# A nanobody against the addiction module toxin RelE

A tyrosine on a strand of the addiction module toxin RelE, from the Parcubacteria group, lay within reach of all three binding loops of the starting nanobody. Nonpolar side chains surrounded it, with charged residues farther out. All structures and outcomes here came from computation, and no affinity was measured.

Target sequence: MAYSIRPLVSFERTLRKLDKQIARRVIEKLEALAENPGIIGSSMANLPKDLSGLHKVRVGDLRVFFWVDHRKEEIVPYVVDRRDIMYKNLYRGK

Starting nanobody: EVQLVESGGGVVQPGGSLRLSCAASGFTFSFAIMAWYRQAAGIERELIASIEIGGSTDYVDSVKGRFTISRDNSENTMYLQMNSLRAEDTGLYYCAREIIPPDGVAYWGQGTLVTVSS

In silico complex, binder last:
């Protein structure tokens, strides 16, 4: 069954700052995952506890970070931005 | 456990400046979108400024050009520099972490009081 997409306010803020064409590609990617949630692999490994369960997906040079709530059948997008910025802030903490 | 502790509030004359700080702990600060809210007496809390993970900022029109939000990820601290203060800026100022699963609830500090009066 298809999942719903419930974006957080944080995702909407980061999405709004993207070029319109790229923002559309991000939404299309998430819709494709929602239509076929079985292709969403495992969550990211070795994350801090407060980020447990976070997934990522690539859209060009961007990374989209999201949670999946299988009980509610929802994808919950958190943020989207350039890979280097996201990884710097995720793993280096600085 | 998540803790957000605001400081730097006080009494200041119109046209004056204050710098608020928010010390954060209990979460991955560098991967959180942070915000400042304020609450004047008899009014609901309103968002006034936010700062994204990559450092991009956003402001409501009433504070643009006067307030500057910033973050120091090495110190787990967010700041609000408030310049050209006016009487209508009086209120409680809250540091906030945006809602993220699984808790689903925004985290707020206790607030720091800013009073702008002559």
């Amino acid at each position: 069954m298809a999942y719903s997409i419930r974006p957080l306010v944080s995702f909407e803020r980061t999405l709004r700052k993207l070029d319109k064409q790229i923002a559309r590609r991000v939404i299309e990617k998430l819709e494709a995952l929602a239509e076929n949630p079985g292709i969403i692999g495992s969550s990211m490994a070795n994350l801090p506890k407060d980020l447990s369960g976070l997934h990522k997906v690539r859209v060009g040079d961007l990374r989209v970070f999201f949670w999946v709530d299988h009980r509610k059948e929802e994808i919950v997008p958190y943020v989207v931005d350039r890979r280097d910025i996201m990884y710097k802030n995720l793993y280096r903490g600085k | 456990e998540v803790q957000l502790v605001e400081s730097g509030g006080g009494v200041v004359q119109p046209g004056g400046s204050l710098r608020l700080s928010c010390a954060a702990s209990g979460f991955t600060f560098s991967f959180a979108i942070m915000a400042w809210y304020r609450q004047a007496a008899g009014i609901e809390r309103e968002l006034i400024a936010s700062i994204e993970i990559g450092g991009s900022t956003d402001y409501v029109d009433s504070v643009k050009g006067r307030f500057t939000i910033s973050r120091d990820n090495s110190e787990n601290t967010m700041y609000l520099q408030m310049n050209s203060l006016r009487a209508e800026d009086t209120g409680l100022y809250y540091c906030a972490r945006e809602i993220i699963p699984p808790d689903g609830v925004a985290y707020w500090g206790q607030g720091t009081l800013v009073t702008v009066s002559s």

Numbering is sequential along each chain and follows no antibody scheme. The tyrosine was target Tyr78, and it met binder Phe31 from CDR1, Ile53 from CDR2 and Ile100 from CDR3. Each variant was made from the best design so far, the incumbent, and compared with it.

## Around target Asn89 and Tyr78

The first variant, with aspartate in place of binder Ser30, was predicted to impair binding. The serine had rested against target Asn89 and hydrogen-bonded to its backbone. The variant could not be placed reliably, but a carboxylate cannot donate a hydrogen bond as a hydroxyl can, which may account for the loss.

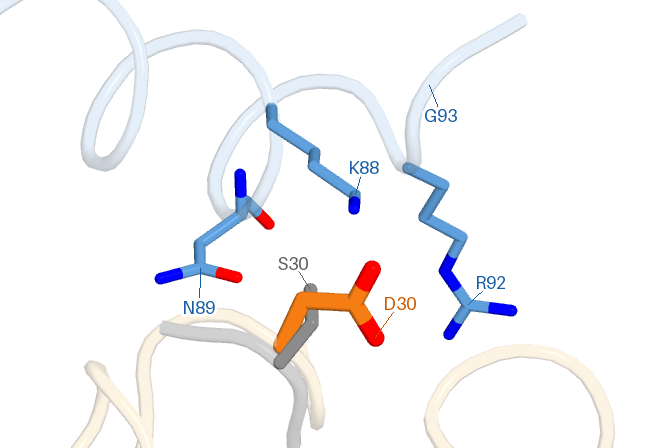
Aspartate (orange) in place of binder Ser30 (gray), with target Lys88, Asn89, Arg92 and Gly93 in blue. Throughout, dashed lines are the polar contacts of just the one model drawn; only those that persist from model to model count as bonds in the text.

With alanine in place of binder Ile53, predicted affinity fell sharply. The isoleucine had lain against target Tyr78, Val79, Met86 and Asn89. No dependable model of the new complex emerged, though a methyl group was probably too small to cover this largely nonpolar patch.

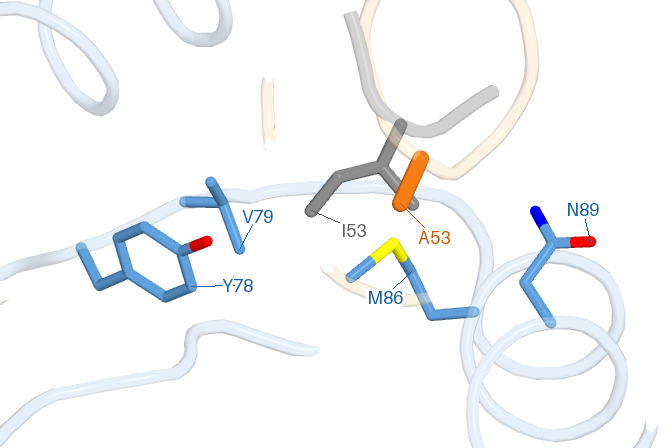
Alanine in place of binder Ile53, beside target Tyr78, Val79, Met86 and Asn89.

Isoleucine in place of binder Ser30, together with valine in place of Ile33, weakened the modelled interaction. The first mutation removed the hydroxyl bonded to target Asn89, and the second shortened a side chain that had touched target Ser10 and Val79. The new contacts were uncertain, and neither mutation could be blamed alone.

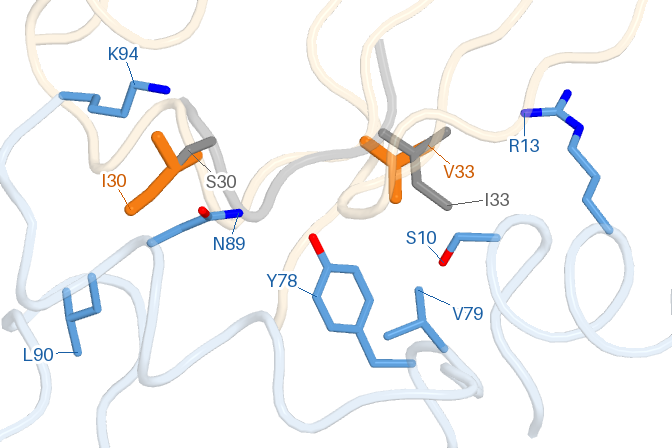
Isoleucine and valine in place of binder Ser30 and Ile33, near target Ser10, Tyr78, Val79 and Asn89.

Computed binding went down steeply with glutamate in place of binder Ile53. The variant's position on the target was unresolved. Keeping the old arrangement would have pressed a charge against target Val79 and Met86, where it would probably have shed water with little compensation.

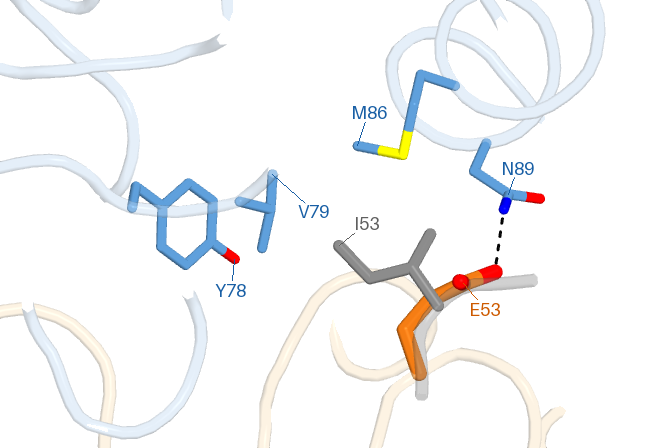
Glutamate in place of binder Ile53, facing target Tyr78, Val79, Met86 and Asn89.

Isoleucine in place of binder Thr28 greatly decreased predicted affinity. The threonine had hydrogen-bonded to target Asp50 through both backbone and side chain while leaning on target Leu51. Isoleucine keeps the branched shape but lacks the hydroxyl, a likely cause, although there was no trustworthy structure to confirm it.

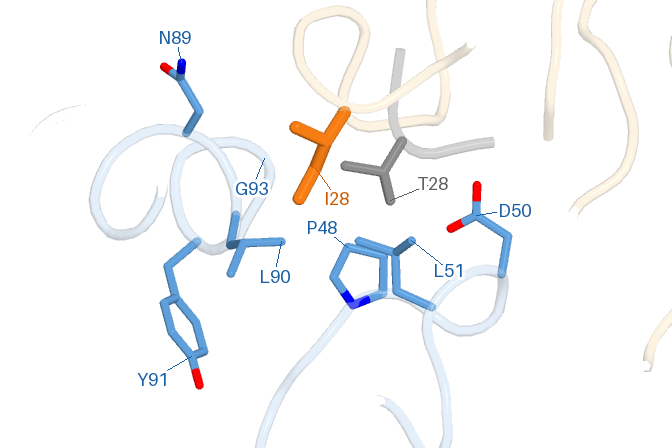
Isoleucine in place of binder Thr28, near target Pro48, Asp50 and Leu51.

Leucine in place of binder Phe31 and isoleucine in place of Glu98 together made the modelled interaction much weaker. The phenylalanine had nestled among target Leu51, Phe65, Tyr78, Val79, Met86, Asn89 and Leu90, while the glutamate had formed a salt bridge with target Arg13. Ring and charge were lost at once and no clear binding mode remained, so their shares could not be separated.

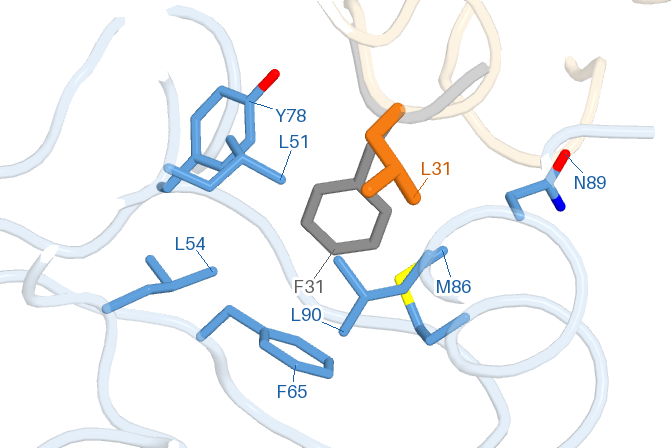
Leucine in place of binder Phe31, laid onto the earlier pose among target Leu51, Phe65, Tyr78 and Met86.

## CDR3 at target Trp67, and the aromatic residues of CDR1

Valine in place of binder Ile33, paired with glycine in place of Pro101, was predicted to improve binding. Valine kept the contact with target Ser10 and exchanged Val79 for Tyr78. The proline had rested on target Trp67 and Val76, whereas glycine only grazed Leu8 and Trp67. Neighbouring binder Pro102 now lay on Trp67 and made a backbone hydrogen bond to target Arg6, perhaps because the more flexible loop could settle differently.

Elsewhere, binder Glu52 lost its packing against target Lys17 and its closeness to the like charge of Asp81, while binder Asp103 approached another acid, target Asp69. Neither mutation was tested alone, and both were carried forward.

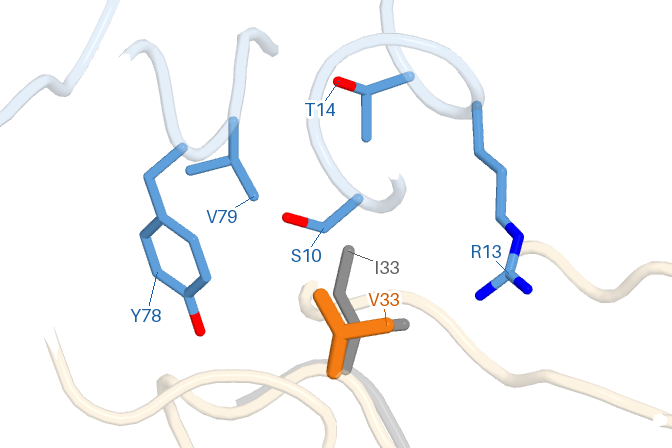
Valine in place of binder Ile33, with target Ser10, Arg13, Tyr78 and Val79.

Predicted affinity fell far below the new incumbent's with valine in place of binder Gly101 and methionine in place of Pro102. Whether the loop still reached target Arg6 and Trp67 could not be determined. Glycine permits unusual backbone angles and proline restricts them, so either replacement could have reshaped it.

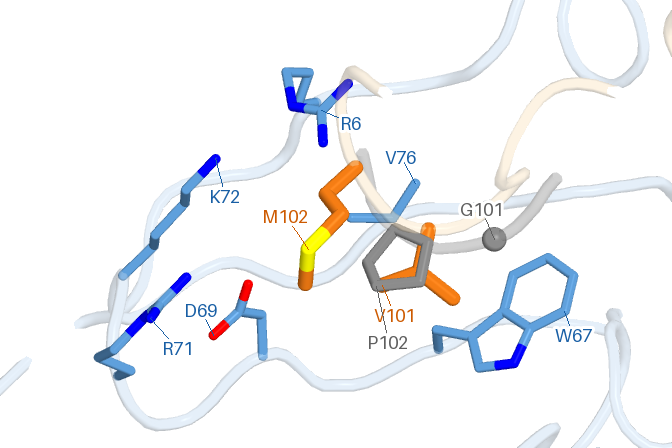
Valine and methionine in place of binder Gly101 and Pro102, near target Arg6, Trp67 and Val76.

Alanine in place of binder Phe27 was predicted to impair binding severely. In the incumbent the ring had only brushed target Asp50, and the variant gave no reliable complex, so the contacts did not explain the result. The ring may have supported CDR1 from within.

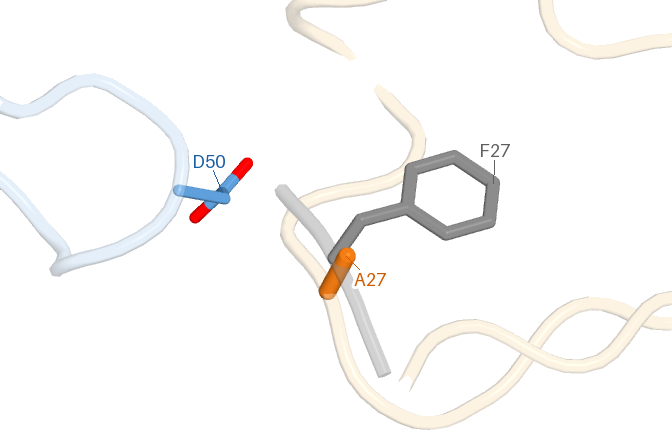
Alanine in place of binder Phe27, superimposed on the earlier pose beside target Asp50.

With glutamine in place of binder Phe31, computed binding went down markedly. The ring had been surrounded by target Leu51, Phe65, Tyr78, Met86, Asn89 and Leu90, and the residue's backbone had hydrogen-bonded to Tyr78. The new geometry was uncertain, but a flexible polar amide was presumably a poor match for so greasy a pocket.

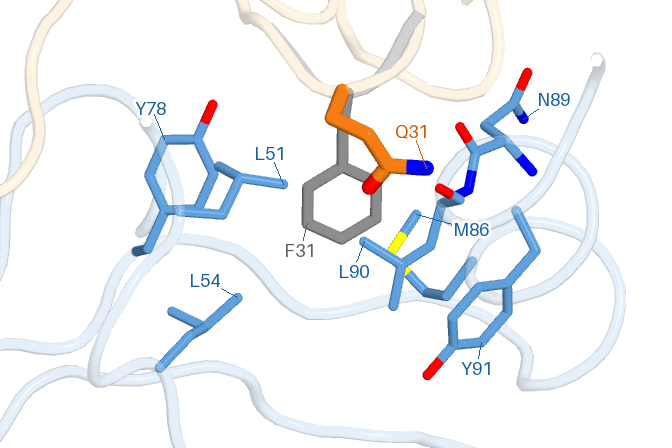
Glutamine in place of binder Phe31, laid onto the earlier pose among target Leu51, Tyr78, Met86 and Leu90.

Aspartate in place of binder Pro102 brought a large decrease in predicted affinity. Proline had offered its ring to target Trp67 and its backbone to target Arg6. Although the variant could not be positioned with confidence, the loss of a rigid, nonpolar partner for the tryptophan was a plausible cause.

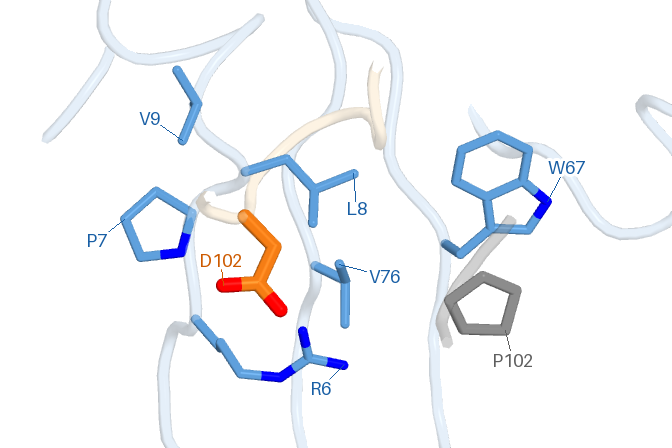
Aspartate in place of binder Pro102, overlaid on the earlier pose near target Arg6, Trp67 and Val76.

The modelled interaction became far weaker with aspartate in place of binder Gly104. Glycine had made only glancing contact with target Leu8, too little to explain the effect, and the aspartate's contacts were unknown. The loop may have needed glycine's backbone freedom, or tolerated a second acid beside its own Asp103 poorly.

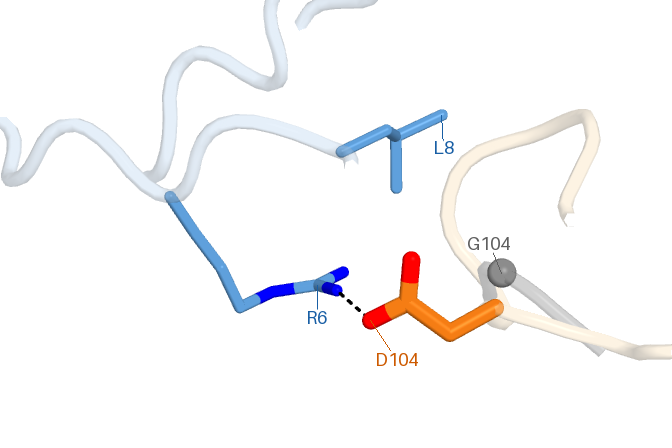
Aspartate in place of binder Gly104, with target Arg6 and Leu8.

## The acidic edges at target Asp81 and Asp50

Predicted affinity rose with serine in place of binder Gly54. Glycine had scarcely reached target Ile85, whereas serine sat against it and hydrogen-bonded to target Asp81. A small hydroxyl side chain seemed to suit this border between nonpolar and charged surface. Binder Ser50 also gained contact with target Arg13, and binder Pro102 with target Val76. This variant became the incumbent.

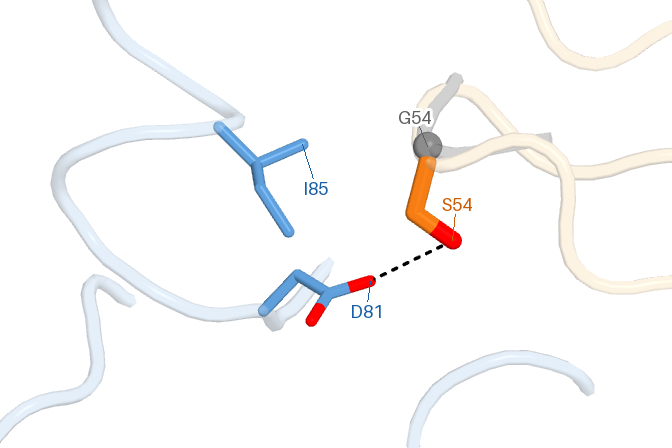
Serine in place of binder Gly54, beside target Asp81 and Ile85.

Tyrosine in place of binder Ile53, combined with glutamine in place of Pro102, sent computed binding sharply down. Isoleucine had fitted against target Val79, Met86 and Asn89, and proline against target Trp67 and Val76. Crowding at the first site or lost packing at the second could have been responsible, and no credible structure was available to distinguish them.

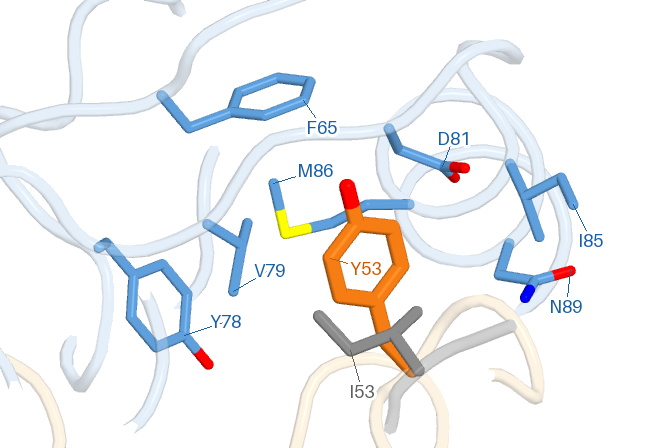
Tyrosine in place of binder Ile53, among target Tyr78, Val79, Met86 and Asn89.

With arginine in place of binder Phe27, predicted affinity decreased greatly. Phenylalanine had hardly touched target Asp50, and the variant was too poorly placed to show any salt bridge with it. As with alanine here, the contacts offered no explanation, though both results fitted a structural role for the ring.

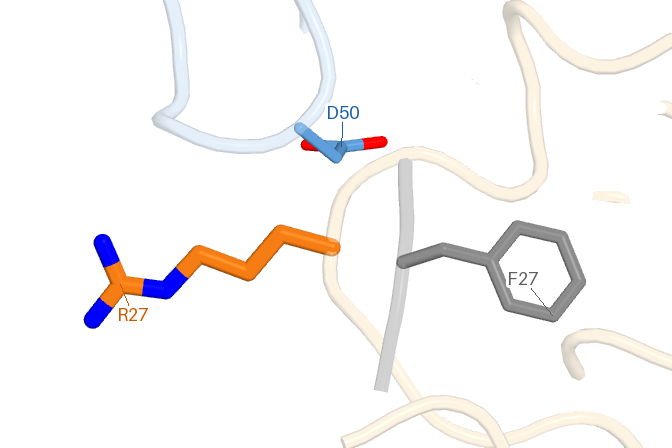
Arginine in place of binder Phe27, laid onto the earlier pose next to target Asp50.

Tryptophan in place of binder Thr28 was predicted to impair binding heavily. It removed the hydroxyl bonded to target Asp50, added bulk beside target Leu51, and left the complex ill defined. Since isoleucine had also fared badly, the missing hydroxyl was the simplest shared explanation.

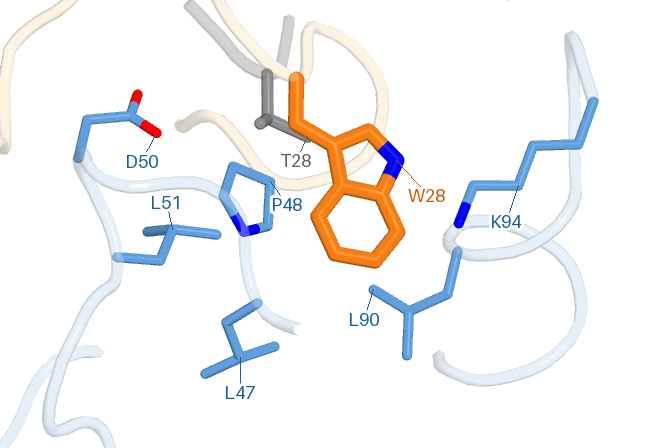
Tryptophan in place of binder Thr28, near target Pro48, Asp50, Leu51 and Leu90.

The modelled interaction got weaker with leucine in place of binder Ile53 and arginine in place of Ser54. Leucine made a backbone hydrogen bond to target Asn89 but lost isoleucine's packing against Val79, Met86 and Asn89. Arginine lay along target Asp81 and Ile85 and formed a salt bridge with the aspartate, yet came close to the like charge of target Arg82. Binder Pro102 also left target Val76. Lost packing, repulsion or both may have outweighed the new polar bonds.

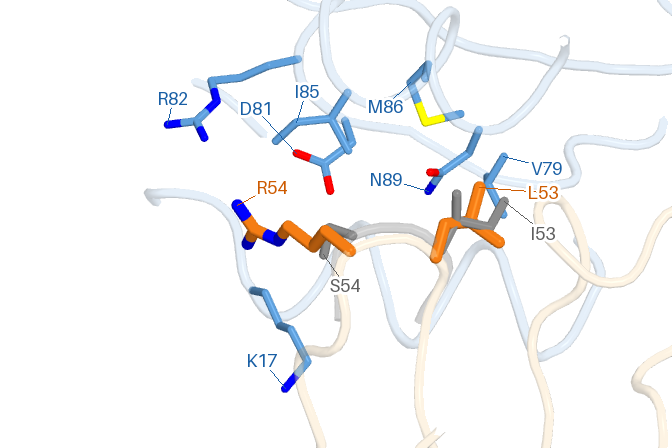
Leucine and arginine in place of binder Ile53 and Ser54, with target Val79, Asp81, Arg82, Ile85 and Asn89.

## The base of CDR3 at target Leu8

Lysine in place of binder Ile99 caused a steep fall in predicted affinity. Isoleucine had rested against target Leu8. The lysine's location was uncertain, but its charge was probably ill suited to this nonpolar neighbour.

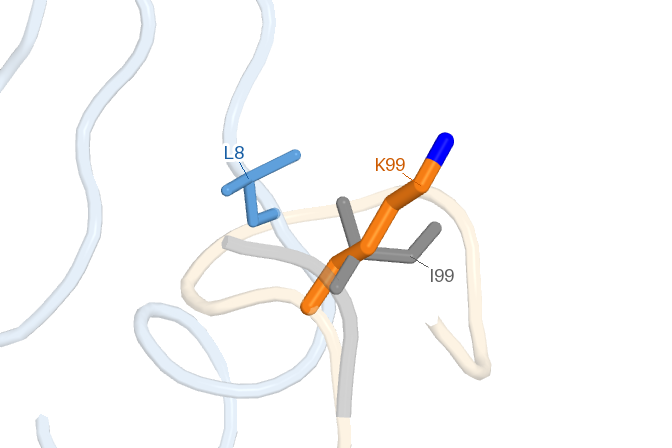
Lysine in place of binder Ile99, superimposed on the earlier pose beside target Leu8.

Proline in place of binder Ile99 caused a large rise in predicted affinity, and the mutation was kept. Proline touched target Leu8, Val9, Ser10 and Tyr78 only lightly, so its own contacts did not explain the gain. Binder Tyr37 acquired a hydrogen bond to target Arg13, while binder Asp58 lost its salt bridge with target Arg16 and binder Pro102 its contact with target Val76. Proline may have held CDR3 in a favorable shape without introducing a charge.

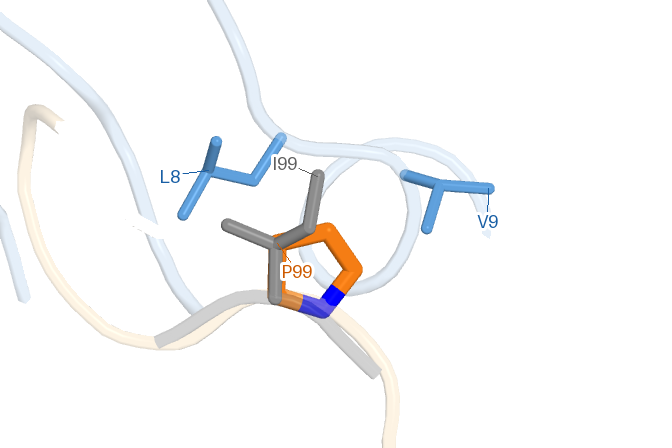
Proline in place of binder Ile99, next to target Leu8 and Val9.

## The interface as a whole

The best design carried valine in place of Ile33, serine in place of Gly54, proline in place of Ile99 and glycine in place of Pro101. Its interface was modelled with confidence, and its predicted affinity was far above that of the start.

Final nanobody: EVQLVESGGGVVQPGGSLRLSCAASGFTFSFAVMAWYRQAAGIERELIASIEISGSTDYVDSVKGRFTISRDNSENTMYLQMNSLRAEDTGLYYCAREPIGPDGVAYWGQGTLVTVSS

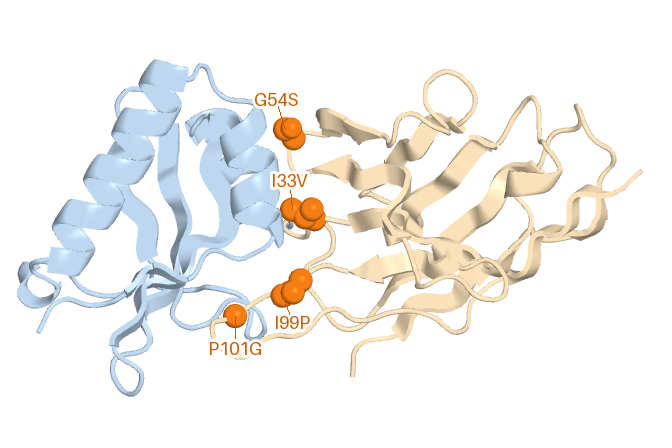
The final complex, with the target in pale blue, the binder in pale orange and the side chains that differ from the start as orange spheres.

The predictions favored a nonpolar core around target Tyr78, with an aromatic ring at binder position 31 and isoleucine at 53. Binder Ile100, never varied, spanned target Tyr78 and Trp67. At the margins, small hydroxyl side chains were preferred: binder Thr28 for target Asp50, Ser30 for the backbone of target Asn89, and Ser54 beside target Ile85, although its hydrogen bond to Asp81 was absent from the final model. Target Arg13 was met by binder Glu98 and Tyr37, neither of which was tested alone.

Loop shape also appeared to matter. The predictions favored binder Phe27, Pro99 and Gly104 despite their sparse contacts, and Pro102 against target Trp67. Binder Val33 and Gly101 were supported only as a pair. The changes to avoid, on this computed evidence, were shrinking the core or making it polar, replacing the hydroxyls of CDR1, and introducing the charged residues tried at binder positions 27, 99, 102 and 104.